# Nanobody variants against a bacterial HPt domain-containing protein

Target, a bacterial HPt domain-containing protein: MAIYYSLENLREIAEGDEDFLKELANAFLEEIPIDLGSITEAIHNDNRELAYQFAHKMKPNIEMFGIDGLKEITIIEEWSKTSKNKATVLPNLENVLVTLNHVFDELREDFQL

Starting nanobody, numbered sequentially along the chain: EVQLVESGGGVVQPGGSLRLSCAASGFTLKDGMMAWYRQAAGIERELIASIFSGDTIYYVDSVKGRFTISRDNSENTMYLQMNSLRAEDTGLYYCARPRGFPTPGLYWGQGTLVTVSS

Folding the sequences together gives this model.
Amino acid sequence: MAIYYSLENLREIAEGDEDFLKELANAFLEEIPIDLGSITEAIHNDNRELAYQFAHKMKPNIEMFGIDGLKEITIIEEWSKTSKNKATVLPNLENVLVTLNHVFDELREDFQL
Amino acid sequence: EVQLVESGGGVVQPGGSLRLSCAASGFTLKDGMMAWYRQAAGIERELIASIFSGDTIYYVDSVKGRFTISRDNSENTMYLQMNSLRAEDTGLYYCARPRGFPTPGLYWGQGTLVTVSS
């Protein structure tokens, strides 16, 4: 069922507690769309400090959910520490947006949220 | 190296309070999910509370309203405030944090003992 995240990884974390598994998914759906909006705004406004903060905050959650292939968040995090034009990471931001929106849809369906 | 060290356990009468601490090193506590678990003698370890990387908090029903999870980012420390303690709260209390993908499971502390007895 899950194409864009790892249900197996979440089950390992929840240690067989199905209510906790659902709460992990709920917490992701409550927090990560907000972080995604914030990093999008930060990048468009060329706010390097906020872009770094939100990329850094999101990364452990992306890893915990086993969202493989979102190396783009690391690229954005590293870019925020440079003087390179924001245009260099707009394709990376687009990939993050597309992938996370797929994850959101899958989580809502898989956990009835 | 990731390390989690619990403290603050002790002996308390029913209705009493304790505050547990989980000192973290090897990672920035605010950047990931943290949880408290407990284990009574002869029983499997159980989740009691978690705090997701932002401010989303989950409590199991048996502690909801009595326990409060929090963290102090300046001290890289998570807390569990336990009020209205009951005998069934007796056990070894652990803090935990998920290991990073692809390594499954959680990092655990050594535990701190809470005994609630009259």

All structures and binding effects described here were predicted by computation rather than measured.

## The CDR1 and CDR2 contacts

The first variant, F52→L in CDR2, had far lower predicted affinity than the starting design, which remained the parent. Binder F52 had rested against target A27, F28, E31, N61, M64 and F65. Leucine is also hydrophobic, but it probably could not fill this broad site between helices as the aromatic ring did. The new complex could not be modelled reliably.

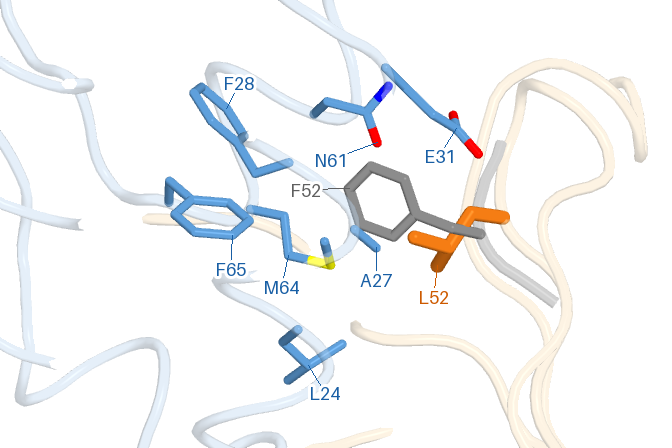
F52→L overlaid on the parent's pose near target F28, N61 and M64, with the old side chain gray, the new one orange and target residues blue. Dashes in these pictures mark polar contacts in a single prediction; a bond that most other predictions lack is treated as absent in the text.

The CDR1 swap D31→E was expected to reduce affinity sharply and was not kept. Binder D31 had formed a hydrogen bond with target H56, whereas the variant gave no dependable binding geometry. Because glutamate keeps the charge and adds a methylene group, the result suggested that the reach of the side chain mattered.

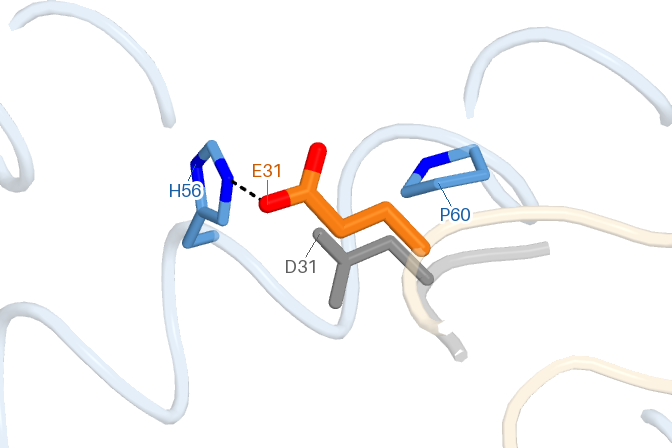
Binder D31→E beside target H56 and P60.

Pairing M33→G in CDR1 with T56→V in CDR2 made predicted affinity much lower and left the binding mode uncertain. In the parent, M33 contacted target F20, L24 and M64, while T56 lay against target A27 and hydrogen-bonded to target E31 through both backbone and side chain. Glycine removes a hydrophobic side chain and valine a hydroxyl, so either swap could have been responsible.

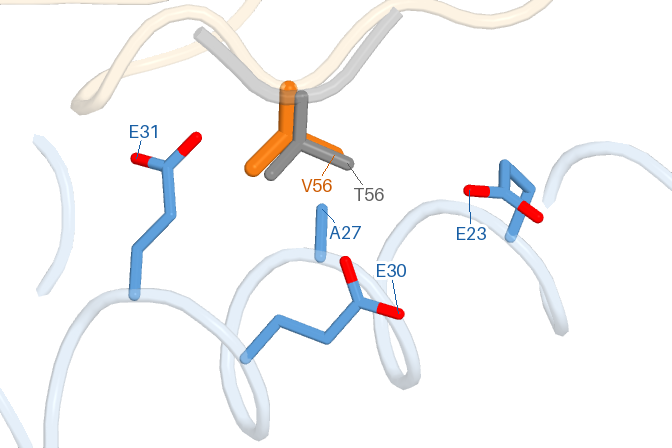
T56→V overlaid on the parent's pose, with target E23, A27, E30 and E31.

With G54→R in CDR2, predicted affinity was far lower, and no reliable complex emerged. The backbone of binder G54 had hydrogen-bonded to target E31. Arginine might seem suited to that acidic neighbor, but the turn may have depended on a conformation that glycine adopts more easily.

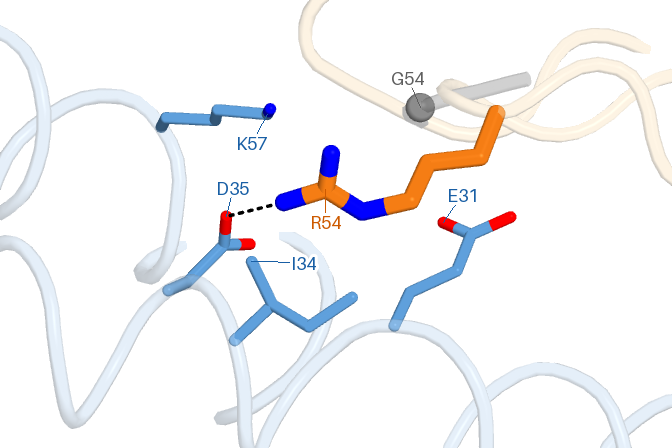
G54→R near target E31, I34, D35 and K57.

D31→N in CDR1 together with R97→N in CDR3 was expected to reduce affinity greatly, so the starting design stayed the parent. Binder D31 had bonded to target H56, and R97 had only grazed target P60. Both swaps removed a charge, but without a trustworthy structure or separate variants their effects could not be told apart.

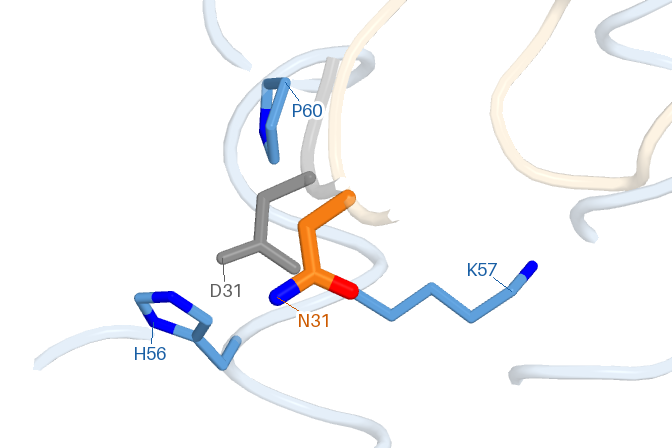
Binder D31→N with target H56, K57 and P60.

## CDR3 and the hydrophobic patch

The CDR3 swap F101→G gave higher predicted affinity, and this variant became the parent. The phenylalanine had leaned on target G66, whereas the glycine only brushed target E63. Binder M33 also lost its contact with target L24. These changes did not explain the gain, although removing the ring may have let the loop settle more favorably.

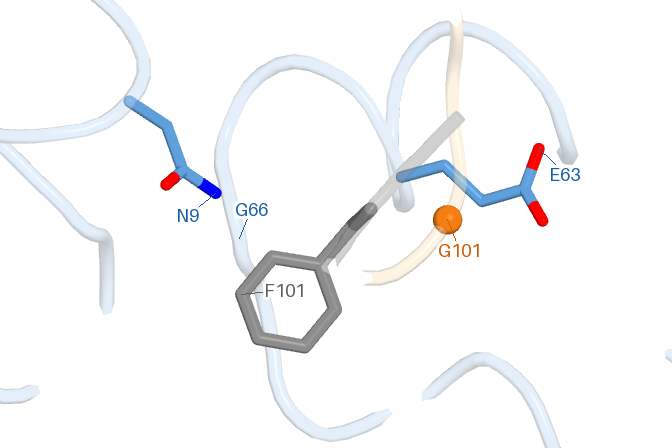
F101→G with target N9, E63 and G66.

Against this new parent, M33→Y in CDR1 had much lower predicted affinity. The methionine had contacted target F20 and M64, and the tyrosine variant could not be placed with confidence. A rigid ring with a polar tip was plausibly a poor fit for a hydrophobic space occupied by a slender, flexible chain.

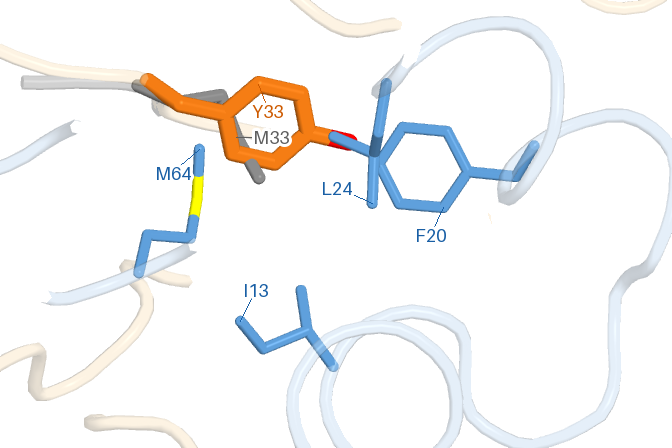
M33→Y superimposed on the parent's pose among target I13, F20, L24 and M64.

Two CDR3 swaps, P98→M and G100→K, were jointly expected to reduce affinity severely. Binder P98 had sat against target I13 and M64, with G100 just reaching target E63. Lysine could in principle pair with that glutamate, while losing proline could loosen the loop and its hydrophobic contact. The modelled complex was too uncertain to show either effect.

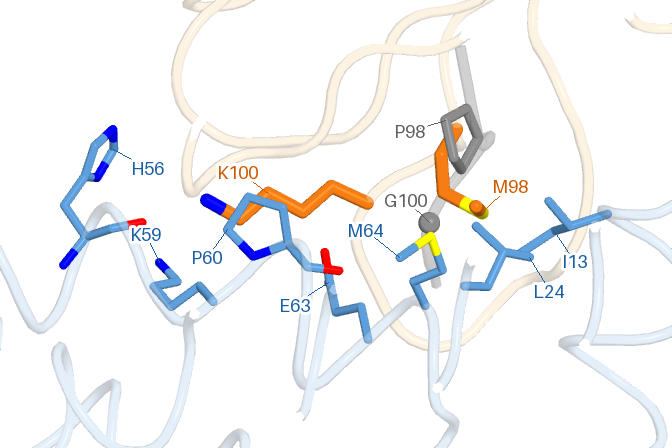
P98→M and G100→K overlaid on the parent's pose, with target I13, P60, E63 and M64.

Predicted affinity was far lower for T56→N in CDR2 combined with L106→Y in CDR3, and neither was retained. Binder T56 had touched target A27 and bonded to target E31, while L106 had rested on target I13 and E15. Altered hydrogen-bond geometry or crowding by the tyrosine might account for the loss, but no credible structure distinguished them.

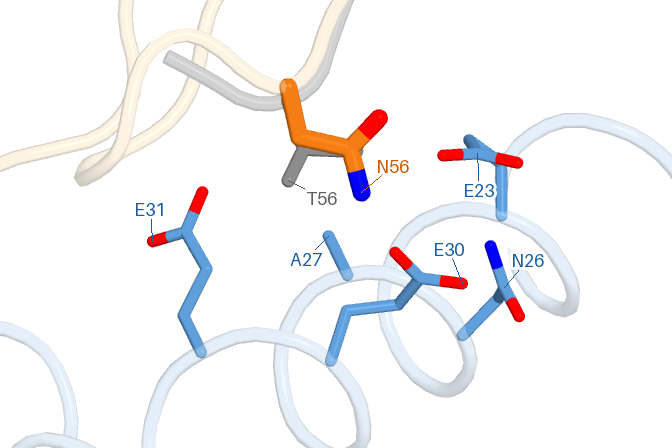
T56→N superimposed on the parent's pose near target N26, A27, E30 and E31.

## The CDR2 turn and the flanks of the interface

A variant carrying F52→L and D55→G, both in CDR2, had much lower predicted affinity and no well-defined binding mode. Binder D55 had bonded to target E31 through its backbone, while F52 had filled the site around target F28 and M64. Since F52→L alone had been strongly unfavorable, loss of the ring was the likelier cause.

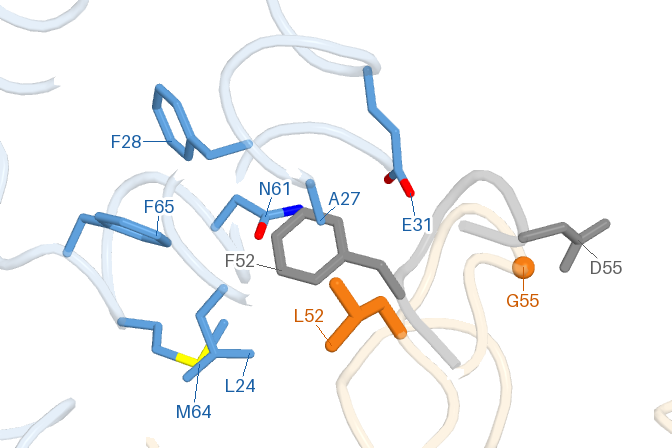
F52→L and D55→G with target A27, F28, E31, N61, M64 and F65.

Combining G54→D in CDR2 with G105→P in CDR3 was expected to reduce affinity markedly. The parent's G54 backbone bonded to target E31, and its G105 skimmed target E12 and I13. Aspartate would bring like charges together and proline would restrict the backbone, though neither explanation could be checked against a reliable model.

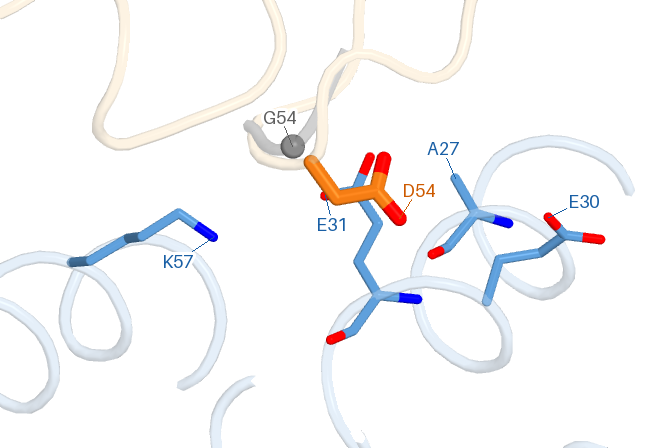
G54→D overlaid on the parent's pose beside target A27, E30, E31 and K57.

When D55→G in CDR2 was joined by P104→I in CDR3, predicted affinity was far lower and the binder's placement became unclear. Binder P104 had lain against target N9 and E12. Glycine could in principle keep the backbone bond from binder position 55 to target E31, but this variant alone could not assign the loss to either swap.

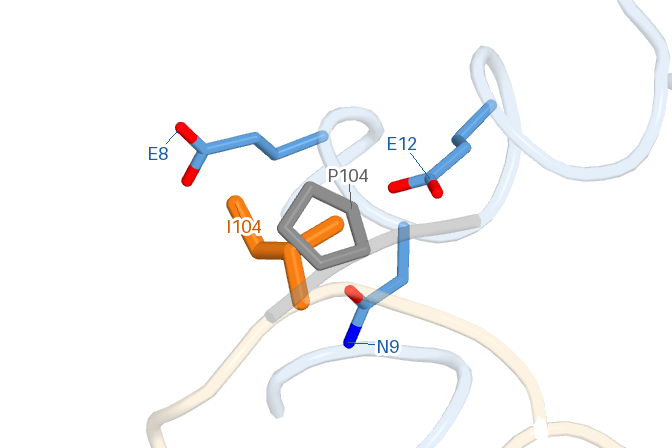
P104→I with target E8, N9 and E12.

Y58→I in CDR2 plus G101→Y in CDR3 yielded much lower predicted affinity, with no convincing complex. Binder Y58 had covered target F20 and E23, and G101 had made only slight contact with target E63. The variant removed one aromatic ring and restored another where glycine had been preferred to phenylalanine, so both swaps may have contributed.

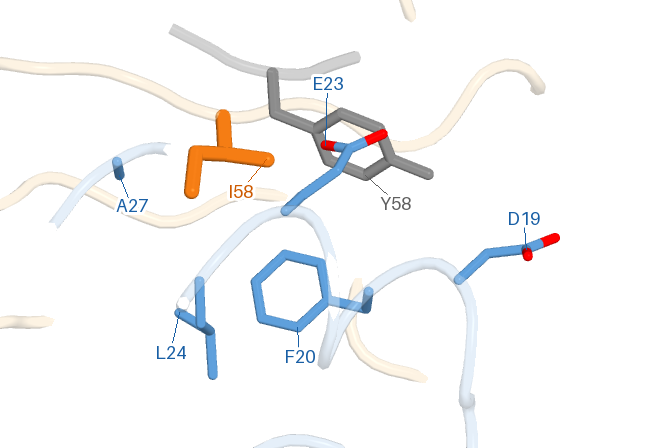
Y58→I among target D19, F20, E23, L24 and A27.

On its own, P104→V in CDR3 was expected to reduce affinity greatly, and the parent was unchanged. Proline had contacted target N9 and E12, whereas the valine variant could not be positioned reliably. The two residues are nonpolar and similar in size, which suggested that proline's constraint on the backbone was what mattered.

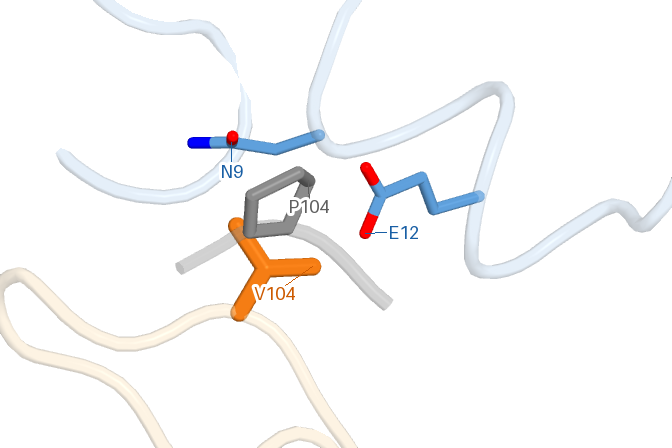
P104→V beside target N9 and E12.

K30→S in CDR1 with D55→G in CDR2 was expected to enhance affinity, and both swaps were carried forward. Neither lysine nor serine at binder position 30 made a lasting target contact, and G55 kept the backbone hydrogen bond to target E31, so the contacts did not explain the gain. Removing a negative charge near that glutamate, or easing the turn, may have helped, but neither swap could be credited separately.

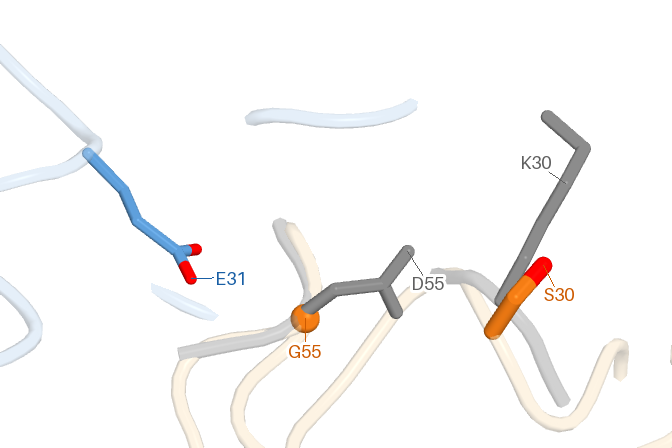
D55→G and K30→S, shown with target E31.

Applied to this parent, P104→I in CDR3 gave lower predicted affinity and was set aside. Like proline, isoleucine contacted target N9 and E12. Elsewhere, binder G101 gained a backbone hydrogen bond to target E63, while L106 lost contact with target E15. These shifts suggested a rearranged loop, consistent with a shaping role for proline.

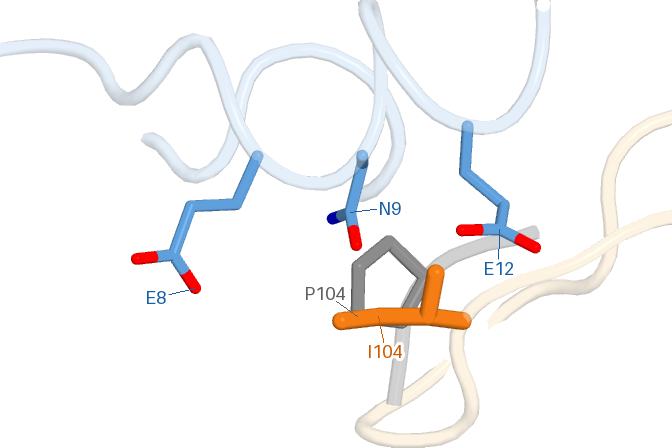
P104→I next to target E8, N9 and E12.

## Around target E23, E63 and E15

Predicted affinity was far lower after the CDR2 swap Y58→H. Tyrosine had spanned target D19, F20 and E23, but histidine contacted only E23, to which it formed a hydrogen bond. The salt bridge between binder framework residue R45 and target E15 also disappeared. The new polar bond apparently could not make up for these losses.

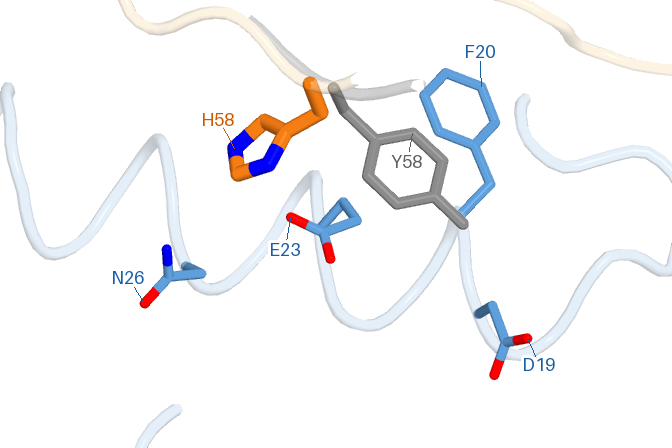
Y58→H with target D19, F20, E23 and N26.

With G100→R in CDR3, predicted affinity was higher, and the variant became the parent. Where glycine had scarcely reached target E63, arginine lay along target P60 and E63 and formed a salt bridge with the latter. Backbone hydrogen bonds also appeared from binder G101 to target E63 and from binder G105 to target N9. These gains seemed to outweigh the lost contacts of binder M33, F52 and L106 with target M64, F65 and E15, respectively. Lysine had been tried here only alongside P98→M, so that result did not rule out a benefit from positive charge.

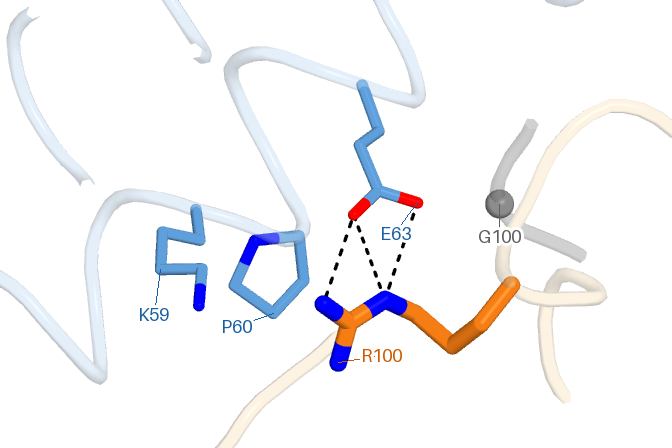
G100→R beside target K59, P60 and E63.

The CDR3 swap L106→I was expected to reduce affinity sharply and was not adopted. Leucine had rested on target I13, and its isomer gave no dependable complex. Branching closer to the backbone may have disturbed that fit or the base of the loop.

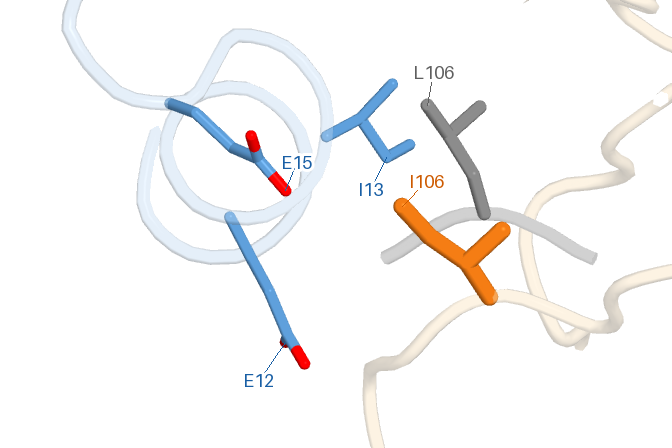
L106→I with target E12, I13 and E15.

## The interface as a whole

The best design combined K30→S, D55→G, G100→R and F101→G. Its predicted affinity was far higher than that of the starting nanobody, and its interface was modelled with confidence.

Its sequence: EVQLVESGGGVVQPGGSLRLSCAASGFTLSDGMMAWYRQAAGIERELIASIFSGGTIYYVDSVKGRFTISRDNSENTMYLQMNSLRAEDTGLYYCARPRRGPTPGLYWGQGTLVTVSS

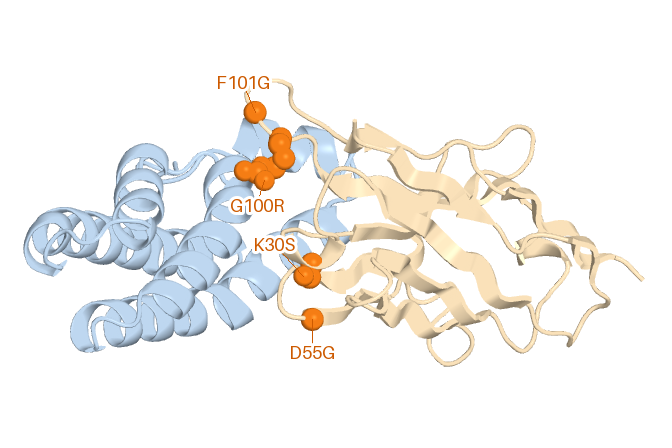
The whole final complex, with the target pale blue, the binder pale orange and side chains that differ from the start as orange spheres.

The predictions favored a binder that covered the target's hydrophobic helical surface with closely fitting side chains. Binder F52 occupied the site around target F28 and M64, Y58 and M33 met target F20, and P98 and L106 met target I13. Large aromatic rings were preferred at positions 52 and 58, flexible methionine at 33 and leucine at 106. Framework residues Y37, R45, L47, S50 and W108 added contacts but were not varied.

Around this core, the predictions favored polar partners for the target's glutamates. Binder S53, T56 and the backbone of the glycines at 54 and 55 engaged target E31, while arginine at 100 paired with target E63. A short aspartate at binder position 31 suited target H56, and CDR3 fared best with glycine at 101 and proline at 104.

The predictions argued against smaller side chains at binder positions 52 and 58, aromatic rings at 33 and 101, and replacement of G54 or P104. Even the conservative swaps D31→E and L106→I were expected to reduce affinity greatly, suggesting that this target required the length and shape of a side chain to match as well as its chemical class.